# Substitutions in a nanobody against a thioredoxin-like protein

The target was a thioredoxin-like fold domain-containing protein from Alphaproteobacteria.

Target sequence: MKLNISKFLIICIFFIFSKHEIVKAKTDEEIFLGNKDAKIIVIEYASMTCSHCANFHKEVYPKIKENYIDTNKIKFIFRDFPLDKQALFGSVLAKCAPKEKYFDFVKLILNTQKKWIASDNTFQDKLKNIGKLAGLNENKINTCFKDEQIVDNILKSRSDAEKKYNITSTPSLIINEKKYSAMSYETFEKIIESLIN

Starting nanobody, numbered sequentially along the chain: QVQLVETGGGLVQPGGSLRLSCAASGFTYDVLINGWARQVPGKGLEWVSRIFIAGSTDYQDSVKGRFTISRDNAKSTVYLQMNSLKPEDTAVYYCAKLVILGDRLRILWGQGTQVTVSS

Folding the sequences together gives this model.
């Protein structure tokens, strides 16, 4: 009779409603290094074509990693601030990597600027070659370069930085909500040690 | 030289509606973000709403559910539909666009349009 149909409809409605709320509530988590719960949060805003960003990652970041990231004293976040079209594509390539390789790709793209930055449109093929040498499939790279959602996430990062911190140049560091320009490791150490102690 | 021109501002009673438009004159650019910001009297410049290249949108919490951003890419025009207006929405509203200009990413700003919500 009709009793079984009524109970069946109620159960189905509840299951569908619960499933949709769970999916909607759990989306993207920002990639970080170091201690998730650290009191000191360091955010680097950088452009993939910025030579000062490459120098920071070559000369300063390795010491930050060794002394503060690997020792769980800070939470470290890299955020995109593309200054030009080529930087936008460089950021897309980094986002194309598996999450666990993201920071390795950021470092690679910054350290190989001379190999892929070009005065013409050949930079896209040069970036693809960097990604392939680092183990990405070419079809995946081509798909990432056309993925407007990846592009929107990168553009959101830039737009949020401009509005929240008035960032206009790279590299910029945000250390516990305070904005700093490019700095030596010695200066970074002094700031962090004052916040720890 | 590309200029952004806002229209649709004015005086409106609380609870009323306005539709702002922002049109670009000159060359069409690849537009990466279309947005609206406002200068509230006695406060700094604050963003209101953005629409991104893939069509996703976001809003300042105080305007969610009342304001709707939209665009017409063929006309290089962005709109802000403002419903259920409140006195605290009184501000100069600026159109802003992040564009590719040559090889650089640049923000273009409009001149601003006054919105006044008063009894």

All structures and binding outcomes here were computed, and none was measured.

## Round 1: L98W and D103Y

The predicted interaction with the target suffered in the L98W/D103Y variant. Binder L98 had rested against target R158, while binder D103 shared a backbone hydrogen bond with target K85. With both CDR3 positions aromatic, the binder could not be placed reliably, so the cause stayed uncertain. The starting design remained the incumbent.

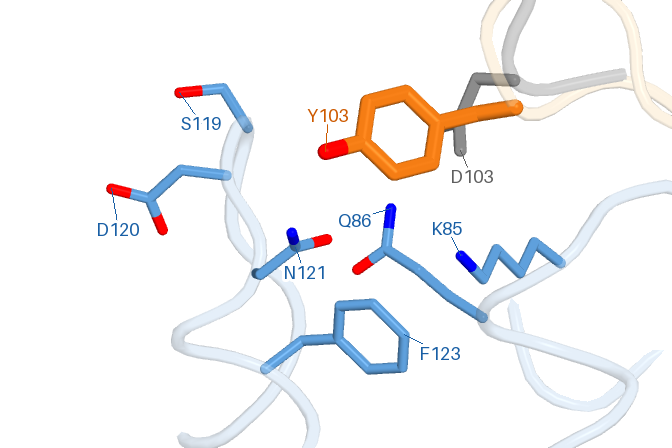
Binder D103Y, old side chain gray and new orange, with target residues including K85 and Q86 in blue. Here and below, any dashes link polar atoms that lie close in one sampled model; the description keeps to bonds found in a majority of the models.

## Round 2: I53W and L105I

For I53W with L105I, the computed verdict was inconsequential. In CDR2, W53 still met target E148 and D152 but traded L155 for V151. In CDR3, I105 held on to the target's P82–D84 loop and added packing and a backbone hydrogen bond to target R158. Binder F52 lost contact with target L155. Gains and losses may have cancelled, and neither substitution was kept.

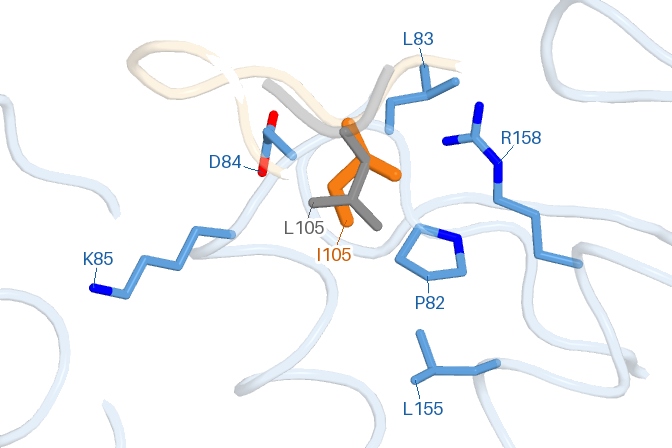
Binder L105I with target P82, L83, D84 and R158.

## Round 3: F52Y and I100W

F52Y and I100W made the binder's predicted hold far looser. Binder F52 had lain against target helix residues D152, L155 and K156, and binder I100 against target K85. The larger side chains may have crowded these sites, but there was no dependable structure to show it. The incumbent stood.

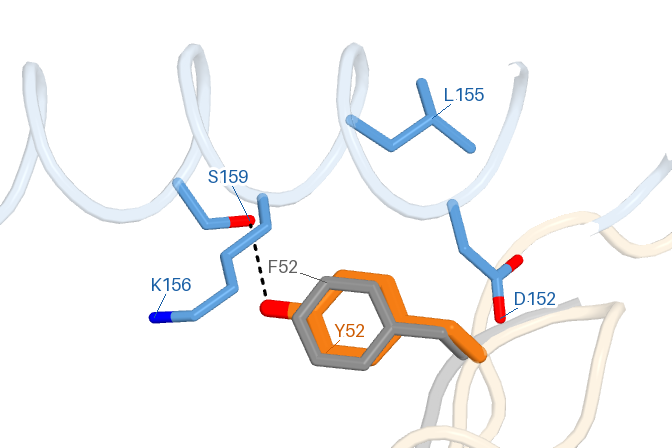
Binder F52Y with target D152, L155, K156 and S159.

## Round 4: I33V and D58E

The modelled interaction was essentially unaffected by I33V and D58E. The smaller V33 in CDR1 still reached target L155. In CDR2, the longer E58 moved its salt bridge from target K156 to K163 while staying near the like-charged target D160. This looked like an even exchange, and the incumbent was retained.

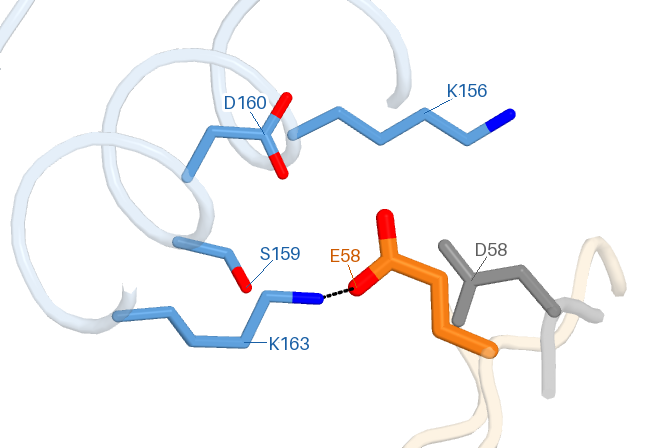
Binder D58E with target K156, D160 and K163.

## Round 5: L105I and I107R

The prediction for L105I with I107R was strongly beneficial. Binder I107, in CDR3, had only grazed target E162. In a shifted pose, R107 formed a salt bridge with that glutamate and a hydrogen bond to target S159. Binder I105 again gained its contacts with target R158, while binder F52 left target L155.

A long, positive side chain plausibly suited this polar, acidic patch better than a hydrocarbon did, although neither substitution was tested alone. Both entered the new incumbent.

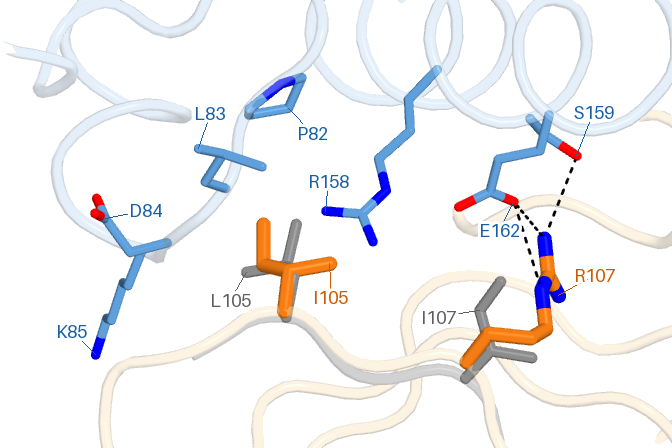
Binder L105I and I107R with target P82–K85, R158, S159 and E162.

## Round 6: R50W and I100Q

With R50W and I100Q, the expected hold on the target was far looser. R50, in CDR2, had supplied a salt bridge to target D160 and a hydrogen bond to S159, despite lying near the target's positive K156 and K163. Tryptophan could not supply that charge, and glutamine made the binder's contact position for target K85 polar. No trustworthy pose emerged to separate these possible causes, and both substitutions were dropped.

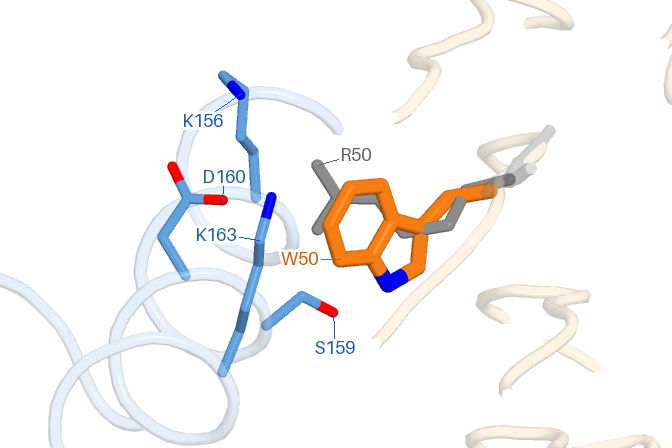
Binder R50W with target K156, S159, D160 and K163.

## Round 7: I105Y

The computed interaction suffered with I105Y. Tyrosine kept the contacts with target P82–D84 and reached K85, but gave up both the packing and the hydrogen bond with target R158. As the binder moved, its I100 and D103 lost target K85 and its I53 lost target E148. New contacts from binder F52 and S56 evidently did not compensate. The ring was probably too bulky for the place isoleucine occupied, and I105 stayed.

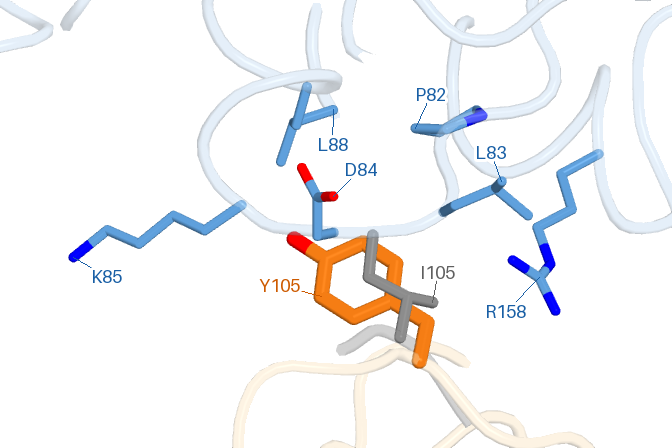
Binder I105Y with target P82–K85, L88 and R158.

## Round 8: L32Y

L32Y was predicted to be detrimental. In CDR1, L32 had touched target L155, and tyrosine kept that contact while also reaching target L88 in an altered pose. The contacts did not explain the decline, a reminder that touching more of the target need not help. L32 was retained.

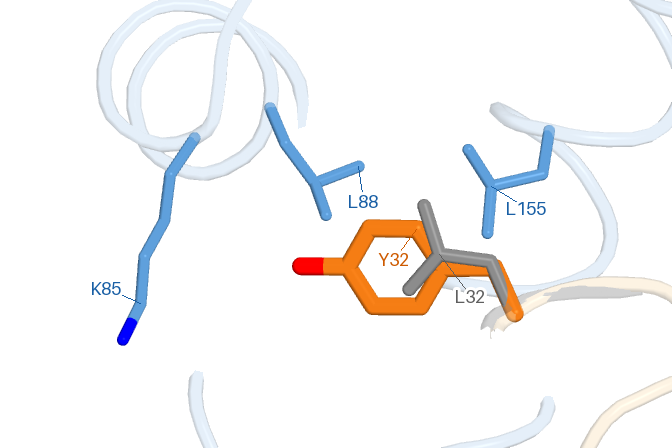
Binder L32Y with target K85, L88 and L155.

## Round 9: I100V

I100V left the modelled hold neither tighter nor looser. The pose shifted, and the shorter valine no longer made steady contact with target K85. Isoleucine's packing there therefore seemed to contribute little. The incumbent was unchanged.

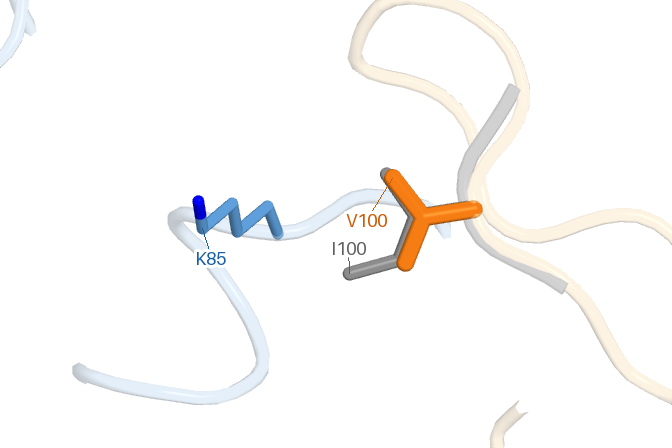
Binder I100V with target K85.

## Round 10: I53L and R107L

The predicted interaction suffered when I53L was combined with R107L. In a changed pose, binder L53 exchanged target L155 for V151. Binder L107 only brushed target E162, having lost the salt bridge and the hydrogen bond to target S159. This fitted a preference for a polar partner at that patch, though I53L may have shared the cost. Neither was carried forward.

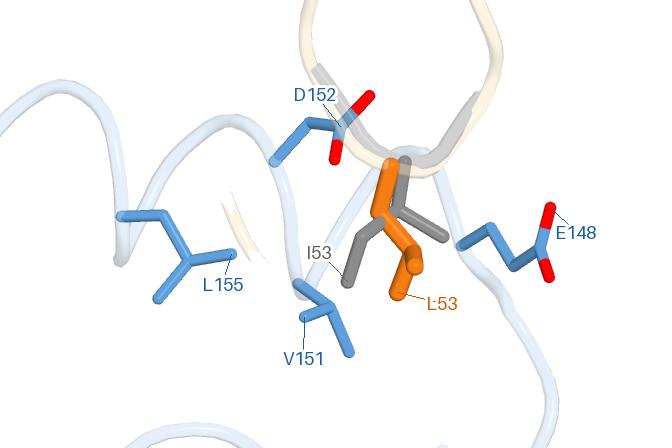
Binder I53L with target E148, V151, D152 and L155.

## Round 11: S56N

The computed verdict on S56N was beneficial. Serine at this CDR2 position had scarcely reached target D152, whereas asparagine hydrogen-bonded to both Q149 and D152 of the target. The pose adjusted, and binder F52 regained target L155. The longer amide side chain probably spanned a gap that the hydroxyl could not. As a lone substitution, S56N could take the credit, and it joined the incumbent.

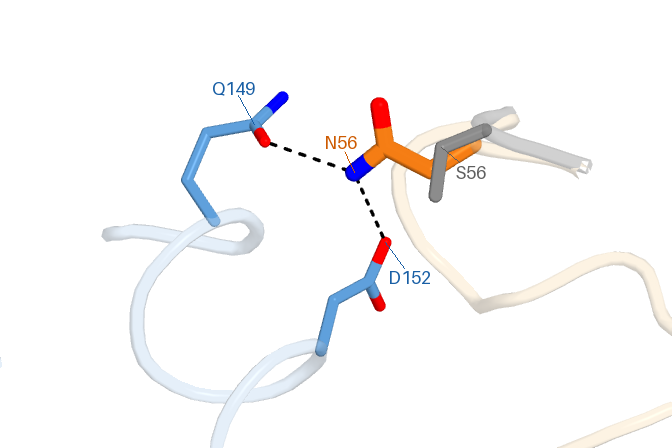
Binder S56N with target Q149 and D152.

## Round 12: I53R and G55H

After I53R and G55H, the predicted hold was about the same. Binder R53 replaced packing against target E148 and L155 with a salt bridge to E148, keeping its backbone hydrogen bond to target D152. Binder H55, like glycine, hardly met D152, and binder F52 lost target L155. The new charge pair may only have repaid the lost packing. The incumbent stood.

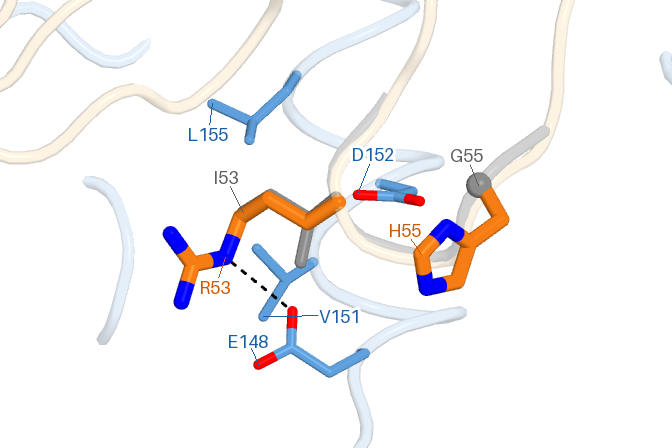
Binder I53R and G55H with target E148, D152 and L155, the old binder overlaid on the new pose.

## Round 13: Y29V and I100F

The modelled interaction benefited from Y29V and I100F. Position 29, in CDR1, had no stable target contact before or after. Binder F100 lay against target K85 as isoleucine had, and binder F52 lost target L155. A flat ring might cover the lysine's hydrocarbon stem better, or V29 might have acted indirectly through its loop, but the contacts did not settle this. Both substitutions were carried forward.

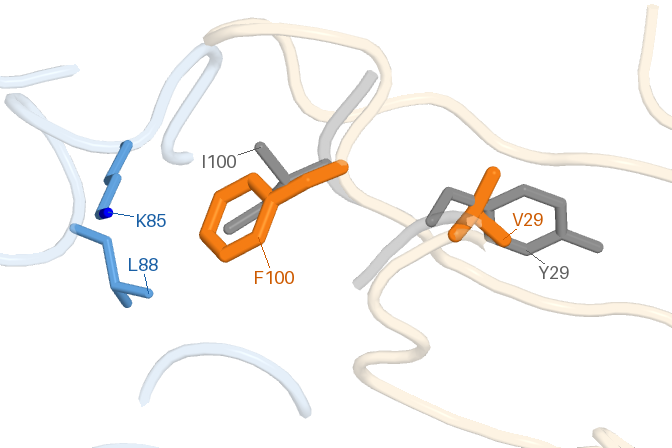
Binder I100F and Y29V with target K85 and L88.

## Round 14: F52I and I53W

For F52I with I53W, the prediction was detrimental. Both positions kept their partners, with I52 adding target L155 and W53 adding target V151. Across the interface, however, binder R107 lost its hydrogen bond to target S159. That loss or a poorer fit without the F52 ring may have mattered. The pair was set aside.

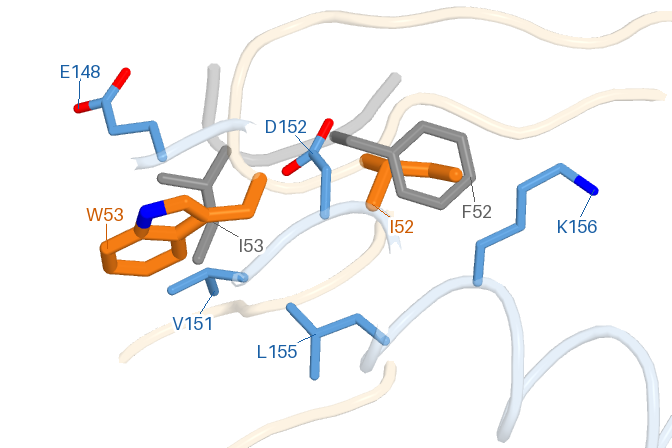
Binder F52I and I53W with target E148, V151, D152, L155 and K156.

## Round 15: G55Y and R107N

G55Y and R107N made the expected hold neither tighter nor looser. Binder Y55 remained at the fringe of target D152. Binder N107 lost target S159 and replaced the salt bridge to target E162 with a hydrogen bond. A neutral donor might thus have sufficed there, unless Y55 masked a loss. The incumbent kept G55 and R107.

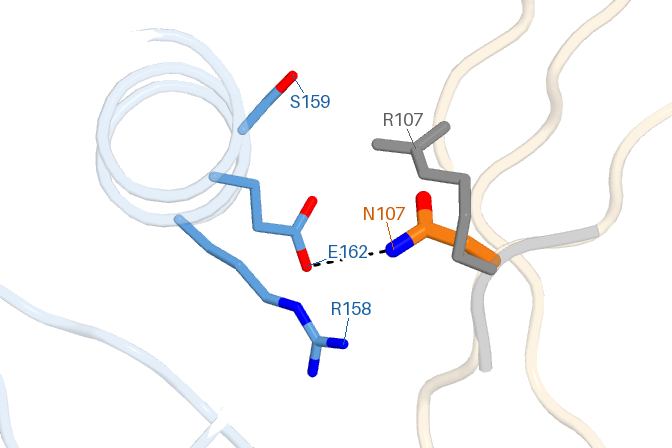
Binder R107N with target R158, S159 and E162.

## Round 16: F100I and R107E

The predicted interaction suffered with F100I and R107E. Binder I100 still touched target K85, but binder E107 lost arginine's polar bonds and placed a negative charge beside target E162. Repulsion was a likely contributor, although removing the F100 ring could also have had a cost. Neither substitution was kept.

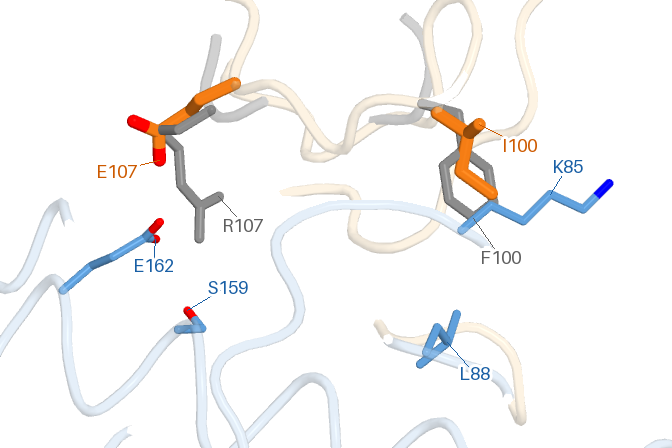
Binder R107E and F100I with target K85, L88, S159 and E162.

## The final design

The best design carried Y29V, S56N, I100F, L105I and I107R. It was predicted to bind far better than the start, with a confidently modelled interface.

Final sequence: QVQLVETGGGLVQPGGSLRLSCAASGFTVDVLINGWARQVPGKGLEWVSRIFIAGNTDYQDSVKGRFTISRDNAKSTVYLQMNSLKPEDTAVYYCAKLVFLGDRIRRLWGQGTQVTVSS

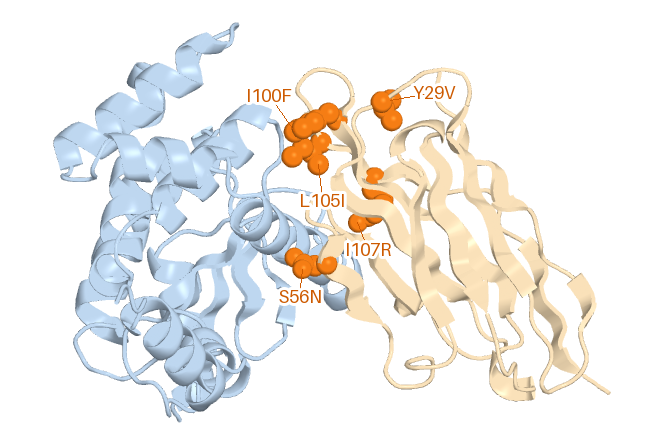
The whole final complex, with the target pale blue, the binder pale orange and side chains differing from the start as orange spheres.

## What this target wanted from a binder

Along the target helix from E148 to K163, the predictions favored matched polar partners: binder N56 for Q149 and D152, binder R50 for S159 and D160, and binder R107 for S159 and E162. Asparagine was a possible alternative at 107. Hydrophobic binder residues lined the same helix, with L32, I33 and I53 on target L155, F52 on target D152 and K156, L98 on target R158 and framework W47 on target K163.

At the target's P82–K85 stretch, the favored design used binder I105 to bridge the loop and target R158. It paired the backbones of binder I105 and D103 with target L83 and K85, and set binder F100 against that lysine.

The predictions disfavored tyrosine at binder positions 32 and 105. Less certainly, because the substitutions came in pairs, they argued against leucine or glutamate at 107, replacing R50 or F52, and adding tryptophan at 98 or 100 or tyrosine at 103. Overall, they favored side chains that matched the target's polar groups and preserved the existing fit, while extra contact alone was a poor guide.